# Fitting a helical minibinder to DNA polymerase III subunit psi

A binder at this site had to cover greasy side chains while accommodating the charged ones beside them. Burying leucine and tryptophan is generally favorable, but stripping water from lysine, arginine or glutamate is costly unless a polar partner replaces it. The target was DNA polymerase III subunit psi from Shewanella, possibly just one domain of it, and the binder was an 84-residue minibinder. All structures and binding changes described here were computed, and none was confirmed by measurement.

Target sequence: MNSYLHAMGITEWQPKSAQITEGLWLLSDNSAEVSLEHPLVQEVLKLLDVDSRDCQIASSDTAAKIASANVLWDMRAQAQTGRLRSQPLPMLCQSAQGKRDLWQQIWQLQVQQQQ

Starting binder: MKKKKMKKRRKLMKSMYKEAKKLLKLAKKYKSEEAKMAISFIKFFIADYKYAKTVDEADSLARVSDNLAEFYALVSAFAKKVLQ

In silico complex, binder last:
Amino acid sequence: MNSYLHAMGITEWQPKSAQITEGLWLLSDNSAEVSLEHPLVQEVLKLLDVDSRDCQIASSDTAAKIASANVLWDMRAQAQTGRLRSQPLPMLCQSAQGKRDLWQQIWQLQVQQQQ
Amino acid sequence: MKKKKMKKRRKLMKSMYKEAKKLLKLAKKYKSEEAKMAISFIKFFIADYKYAKTVDEADSLARVSDNLAEFYALVSAFAKKVLQ
């Protein structure tokens, strides 16, 4: 038996509250700023081969309950989860570099999905 | 006069959109992975244009159209670099 990991005694921290572990989620600090009908959102989903009907938008307490594995795109000011991370959509729409950086993440995911 | 300035900005944005469509057609003639990257990036620009054209307040349109031009410069430079 390989017991090296047991000797280290590492325990992963877990939150007390219930986790949402189903679906694909777009996170925002203000859900009014994000729409599944927004052209940039539609194109991101299309590039990832994701149906917008499978997606939901969450903010505030709901966003905090969503498991990282179910976060497709984190658009909160301090975005640290999800397959994609960007600044809030209104700021992203006025940032050429922000859009380029987001596109690079999308491309990396597309390459990984084909391997 | 805001209406006239907005019309001029929309014409400039549409001109970039027409150029982007020509660049997209060119990129689709290639089969390389770099060409697939360019196609993806150009499509992202076209989506940005579709958002930009919905903006109906003059000061907001000015900022959005300037940003669209900045973004097009990035997209077109990348596409021209990788297409042969």

The binder faced a mostly helical surface with its second helix (including positions 33 to 51) and its third (including 63 to 78). Each variant was made from and compared with the working design, the best sequence up to that point, which was initially the starting binder.

## 1. M37W/S40I/K43T

In the binder's second helix, M37 and S40 lay against target W103 and W107, with S40 hydrogen-bonded to W103, while K43 grazed target E43. After M37W/S40I/K43T, the binder showed a large predicted loss in affinity.

W37 added a backbone hydrogen bond to target W103, I40 reached target L47, and T43 hydrogen-bonded to target E43. Crowding or the loss of the serine hydroxyl may have outweighed these additions.

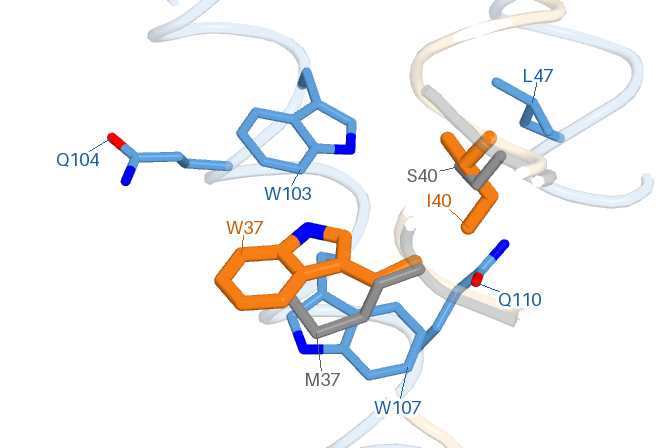
S40I and M37W near target L47, W103, W107 and Q110, with old side chains gray, new ones orange and target residues blue. Each close-up shows one of several predicted models, with close polar atoms joined by dashes; the discussion ignores those that don't recur across predictions.

## 2. M37A/Y51N/F71Q

Binder M37 covered target W103 and W107, Y51 rested on target H38, P39 and C93, and F71 met target A96 and K99. Edited by M37A/Y51N/F71Q, the binder was expected to bind far less strongly.

No reliable bound arrangement emerged. Removing nonpolar surface from several parts of the interface at once was the likely cause.

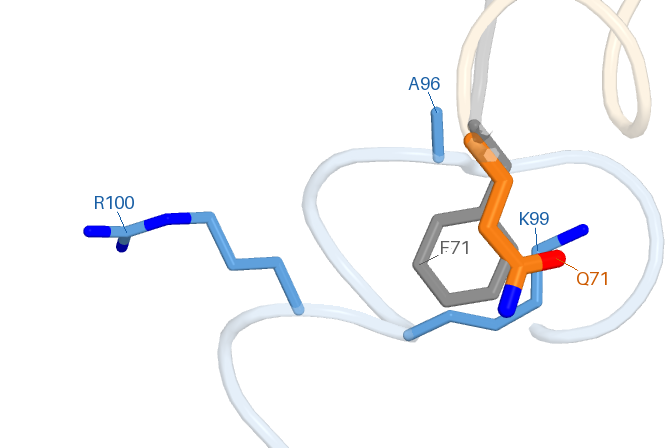
F71Q overlaid on the earlier design's pose, beside target A96, K99 and R100.

## 3. A47S/K50Y/R63E

Binder A47 sat against target L40 and E43, K50 leaned on target P39, and R63 brushed target Q94. Predicted binding with A47S/K50Y/R63E worsened sharply.

S47 made only glancing contact, Y50 found no lasting partner, and E63 remained marginal. The second helix may have sat less snugly, although no single replacement could be blamed.

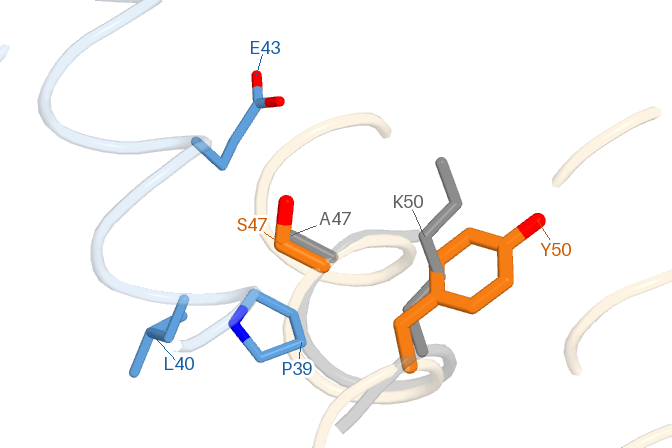
A47S and K50Y beside target P39, L40 and E43.

## 4. S40W/F44Q/N67H

Binder S40 hydrogen-bonded to target W103, and F44 filled a patch formed by target L40, E43, V44, K99, L102 and W103. Binder N67 hydrogen-bonded to target K99 and the Q94 backbone. When S40W/F44Q/N67H went into the binder, computed affinity fell steeply.

The complex could not be modelled with confidence. Plausibly, tryptophan was too bulky, glutamine too polar for the greasy patch, or histidine unable to reproduce the hydrogen bonds.

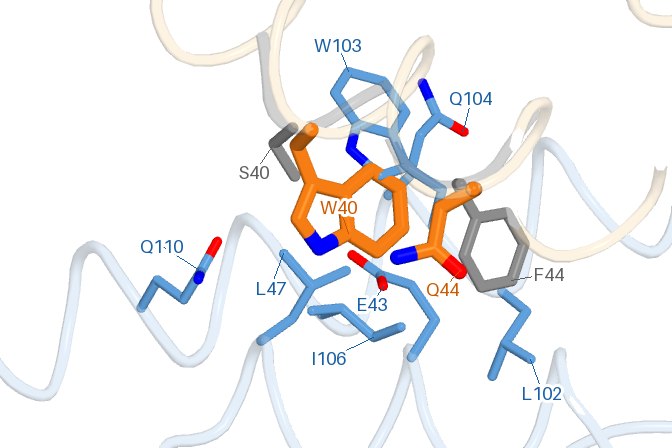
F44Q and S40W overlaid on the earlier design's pose, near target E43, L47, L102, W103 and I106.

## 5. D48E

Binder D48, on the second helix, formed a salt bridge with target K99. D48E seemed to diminish predicted affinity greatly.

The bridge survived, but binder A47 lost contact with target L40, and binder K50 with target P39. The extra methylene probably displaced this stretch of helix, suggesting that reach mattered as well as charge.

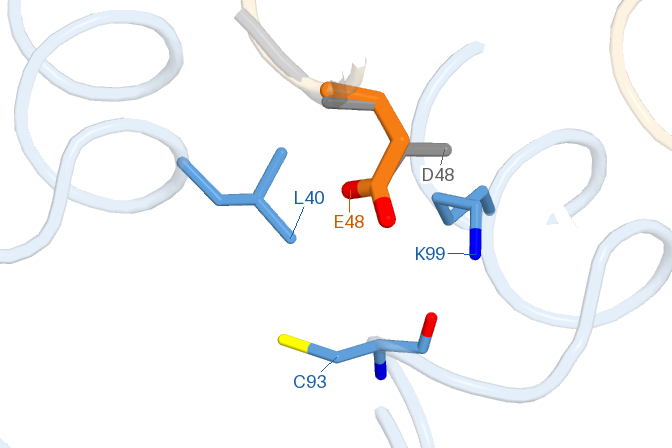
D48E with target L40, C93 and K99.

## 6. S40T

Binder S40 touched target W107 and hydrogen-bonded to target W103. For S40T, predicted binding was higher, and this variant became the working design.

T40 nestled against target L47 and W103 and hydrogen-bonded to target Q110. Binder K36 gained contact with target W107 and the M37 backbone bonded to target W103, although binder F44 lost that tryptophan. Threonine's small size and hydroxyl, with an added methyl, apparently seated this helix better in this setting.

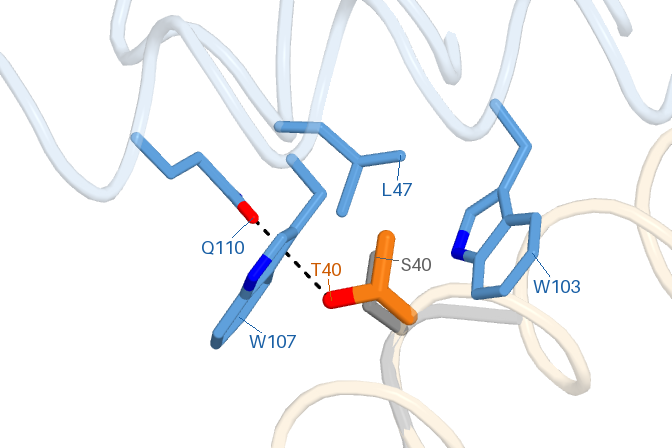
S40T among target L47, W103, W107 and Q110.

## 7. L74M

On the third helix, binder L74 lay against target A96 and R100. After L74M, the binder showed predicted parity with the working design, which kept leucine.

Methionine met the same partners. Either nonpolar chain could presumably cover the alanine and the arginine's hydrocarbon stem.

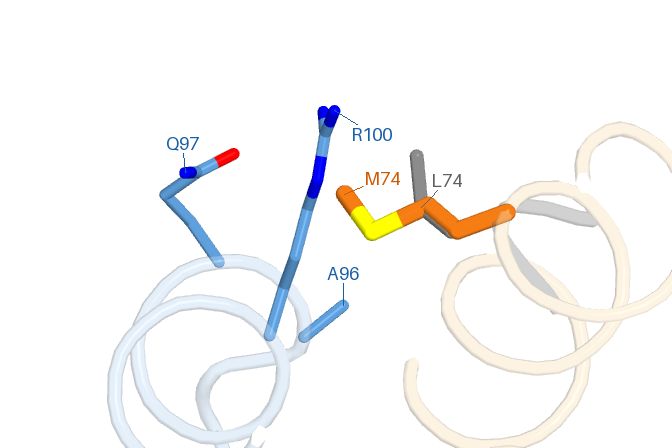
L74M beside target A96, Q97 and R100.

## 8. E33D/F41A/F78L

Binder E33 skimmed target W107 and Q114, F41 spanned target R100 and W103, and F78 also met target W103. Edited by E33D/F41A/F78L, the binder was predicted to bind much more weakly.

D33 stayed peripheral. A41 and L78 still touched target W103, but position 41 no longer reached target R100, and binder L74 lost target A96. The smaller side chains probably covered this area less completely than the rings had.

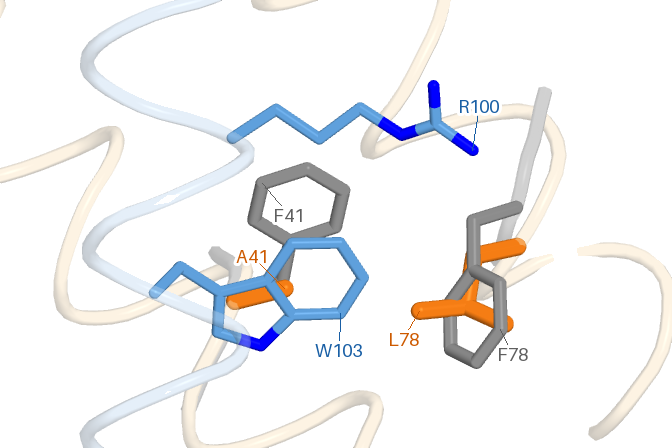
F41A and F78L with target R100 and W103.

## 9. E33K/F41L/E70P

Binder E33 lay at the rim near target W107, F41 bridged target R100 and W103, and E70 touched target A96. Modelled binding with E33K/F41L/E70P worsened greatly.

K33 reached target W107 and P70 kept target A96, but L41 lost target R100, and binder F44 lost target I106. Proline lacks the backbone NH that helices depend on, so distortion of the third helix was another possible cause.

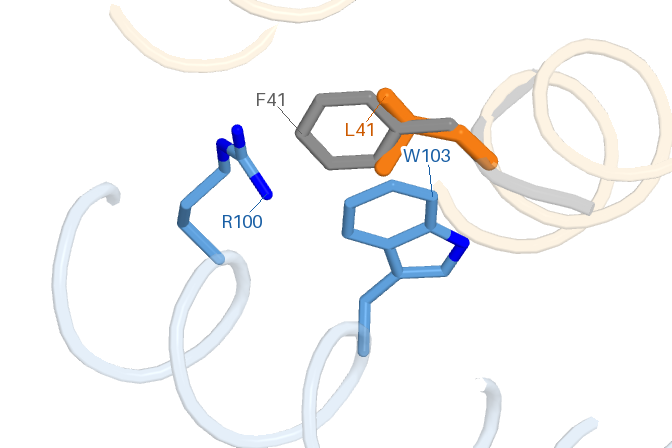
F41L with target R100 and W103.

## 10. F71Y

Binder F71 rested on target A96 and K99 from the third helix. When F71Y was introduced, predicted affinity fell a long way.

Tyrosine kept the same partners, so the contacts did not explain the loss. Its hydroxyl may have been buried without room or a hydrogen-bonding partner.

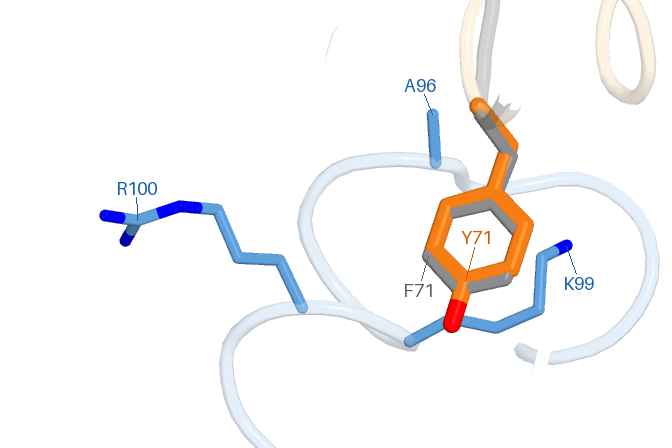
F71Y near target A96, K99 and R100.

## 11. R63H

Binder R63, on the third helix, only grazed target Q94. R63H seemed to leave computed affinity intact, and arginine was retained.

Histidine made equally faint contact, suggesting that this position contributed little at this stage.

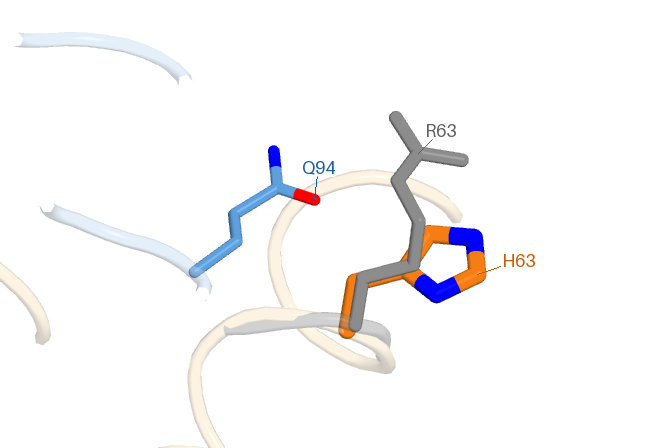
R63H beside target Q94.

## 12. M37Y/E70Y/F78W

Binder M37 covered target W103 and W107, its backbone bonded to W103. Binder E70 touched target A96, and F78 met target W103. For M37Y/E70Y/F78W, predicted binding was far lower.

The tyrosines kept their neighbors, but the backbone bond disappeared and W78 held no stable contact. Binder F44 traded target I106 for W103, and binder L74 lost target A96. The bulkier rings may have shifted the helices.

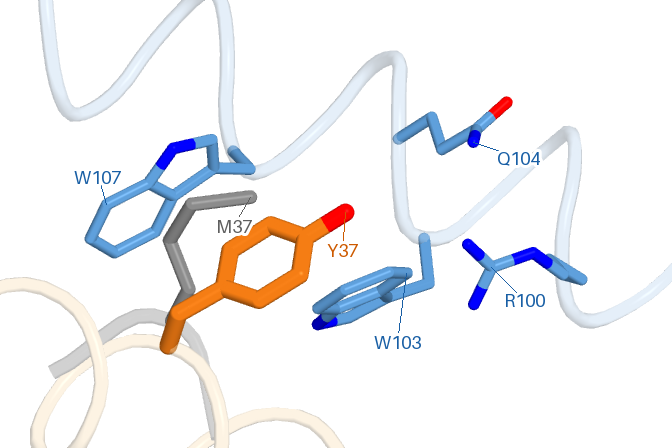
M37Y near target R100, W103, Q104 and W107.

## 13. K36R/L74D/F78M

Binder K36 leaned on target W107, L74 on target A96 and R100, and F78 on target W103. After K36R/L74D/F78M, the binder showed a predicted loss in affinity.

R36 added a hydrogen bond to target Q114, D74 formed a salt bridge with target R100, and M78 kept target W103. However, binder F41 lost target R100, and the M37 backbone bond vanished. The new polar links apparently failed to repay the disturbed packing.

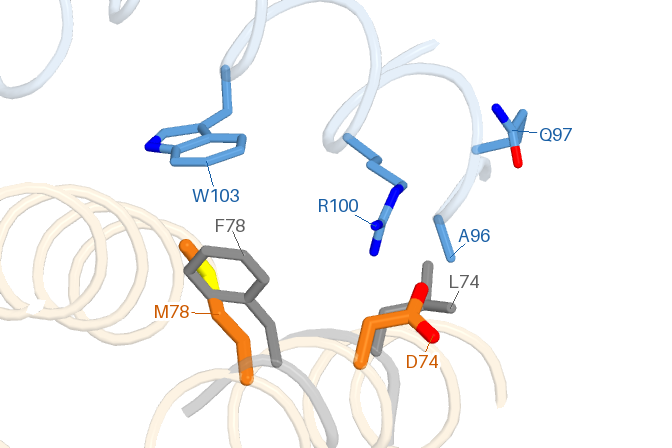
L74D and F78M with target A96, Q97, R100 and W103.

## 14. E33V/K43R/F71Y

Binder E33 brushed target W107 and Q114, K43 skimmed target E43 and L47, and F71 met target A96 and K99. Edited by E33V/K43R/F71Y, the binder was expected to bind much less strongly.

V33 settled against target W107, R43 formed a salt bridge with target E43, and Y71 kept the ring's partners. F71Y had been damaging alone and could account for the result, leaving the other replacements' value unknown.

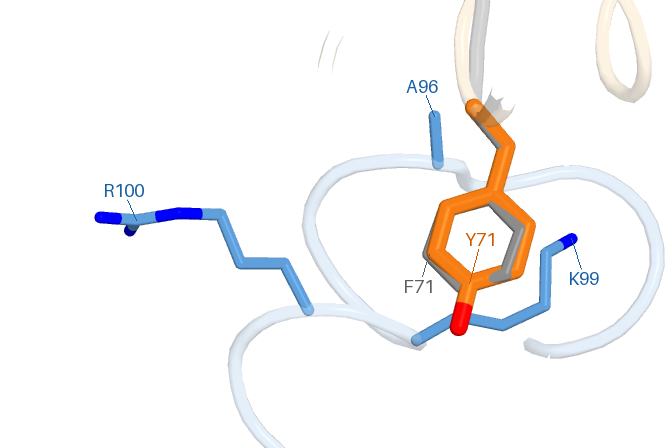
F71Y beside target A96, K99 and R100.

## 15. Y51H

Binder Y51, on the second helix, rested on target H38, P39 and C93. Predicted binding with Y51H held, and the working design kept tyrosine.

Histidine touched the same residues, so a flat ring may have mattered more than the phenolic hydroxyl.

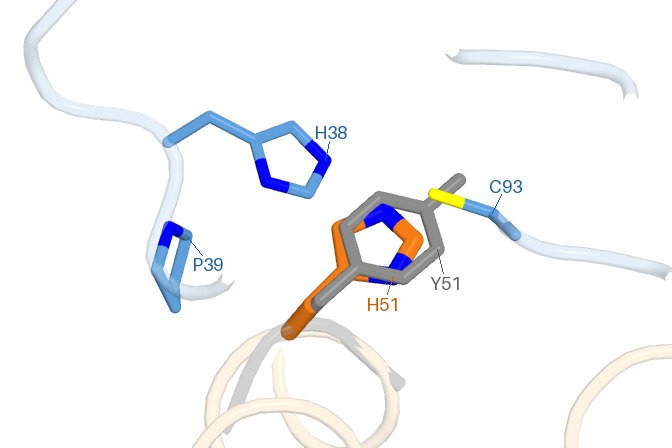
Y51H with target H38, P39 and C93.

## 16. F41M/K43L/D48Y

Binder F41 covered target R100 and W103, K43 lightly touched target E43 and L47, and D48 paired with target K99. When F41M/K43L/D48Y went into the binder, computed affinity dropped heavily.

No trustworthy complex was obtained. Tyrosine removed the counter-charge for target K99 and added bulk where even glutamate had fared poorly, though the other replacements could have contributed.

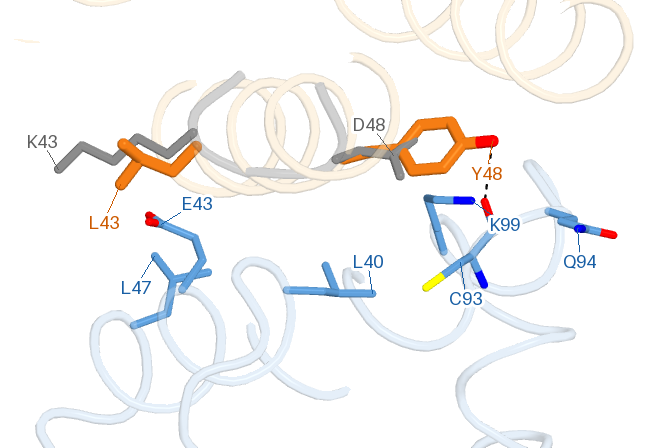
D48Y and K43L overlaid on the earlier design's pose, near target L40, E43, L47 and K99.

## 17. K28E/F44L/N67D

Binder K28, on the first helix, had no lasting target contact. Binder F44 lay among target L40, V44, K99, L102 and I106, while N67 hydrogen-bonded to target K99 and the Q94 backbone. K28E/F44L/N67D seemed to enhance predicted affinity, and the variant became the working design.

E28 stayed clear of the target, and L44 fitted against target L40, W103 and I106. D67 formed a salt bridge with target K99 and hydrogen-bonded to the backbone of target S95 and A96. A carboxylate suits both a lysine and backbone NH groups, and leucine preserved greasy contact with less bulk, but neither replacement was tested alone.

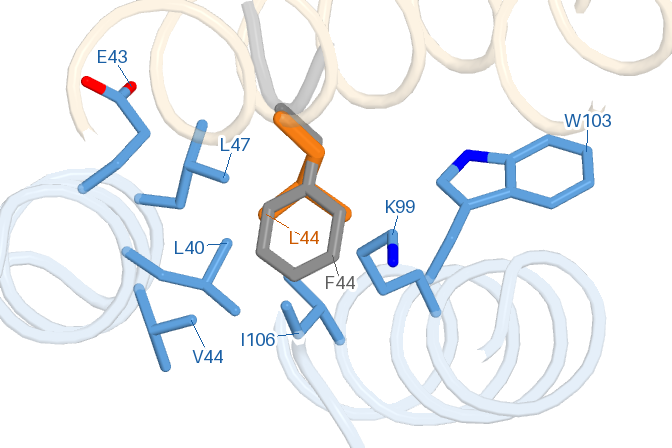
F44L among target L40, V44, K99, W103 and I106.

## 18. K50F

Binder K50 leaned on target P39 from the second helix. For K50F, predicted binding was much lower.

No dependable bound structure was found, so contacts offered no explanation. Together with the earlier K50Y combination, this suggested that a rigid ring suited the position less well than flexible, charged lysine.

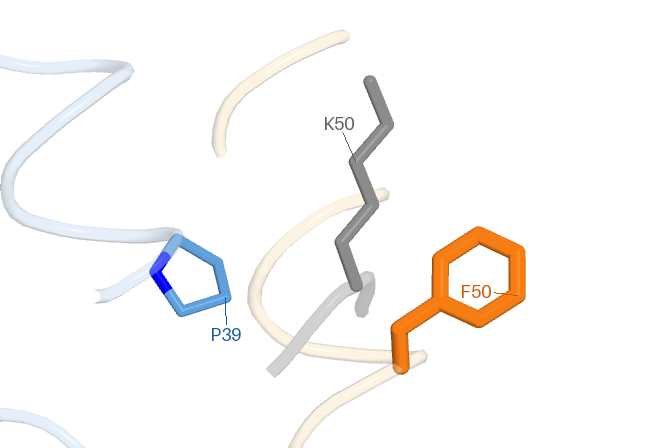
K50F overlaid on the earlier design's pose, beside target P39.

## 19. T40S

Binder T40 touched target L47 and W103 and hydrogen-bonded to target Q110. After T40S, the binder showed predicted parity with the working design, so threonine stayed.

Serine kept the Q110 bond but gave up the packing, and binder L44 lost target I106. Threonine's earlier advantage therefore seemed to depend on its surroundings, with the shared hydroxyl perhaps sufficient here.

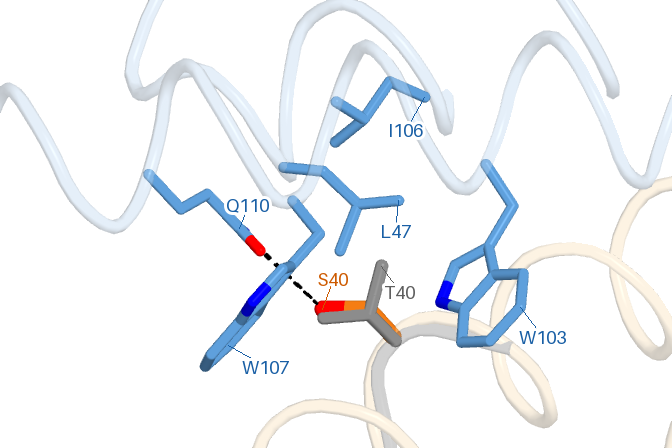
T40S among target L47, W103, I106, W107 and Q110.

## The resulting design

The best design overall was variant 17, carrying K28E/S40T/F44L/N67D. It had a confidently modelled interface and was predicted to bind far better than the starting binder.

Final binder: MKKKKMKKRRKLMKSMYKEAKKLLKLAEKYKSEEAKMAITFIKLFIADYKYAKTVDEADSLARVSDDLAEFYALVSAFAKKVLQ

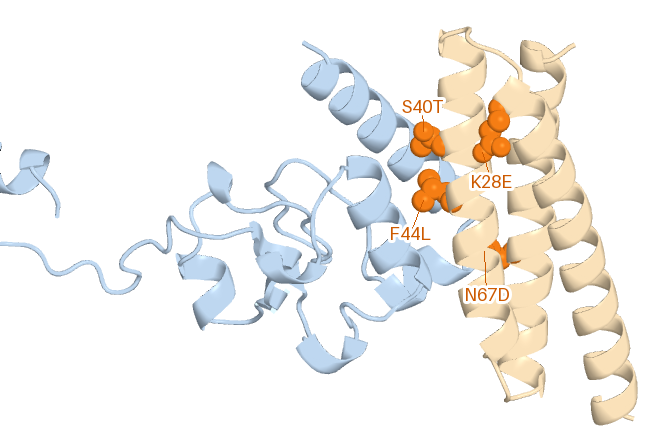
The final complex, with the target pale blue, the binder pale orange and side chains differing from the start shown as orange spheres.

## What this target wanted

The predictions favored nonpolar cover around target W103 and W107, supplied by binder M37, F41, L44 and F78, with small A47 against target L40. Most of these were changed only in combinations, so their individual requirements remained uncertain. Binder position 40 suited a small hydroxyl-bearing residue, threonine or serine, within reach of target Q110.

Around target K99, the favored arrangement was aspartate at binder positions 48 and 67, with phenylalanine at 71. Binder position 74 accepted leucine or methionine, 51 tyrosine or histidine, and 63 arginine or histidine.

The clearest replacements to avoid were D48E, F71Y and K50F, each strongly disfavored alone. Combinations that shrank F41, enlarged M37 or put proline in the third helix also fared poorly. New salt bridges and larger rings did not guarantee a predicted gain, and the best modelled binding came with compact side chains that preserved the surrounding fit.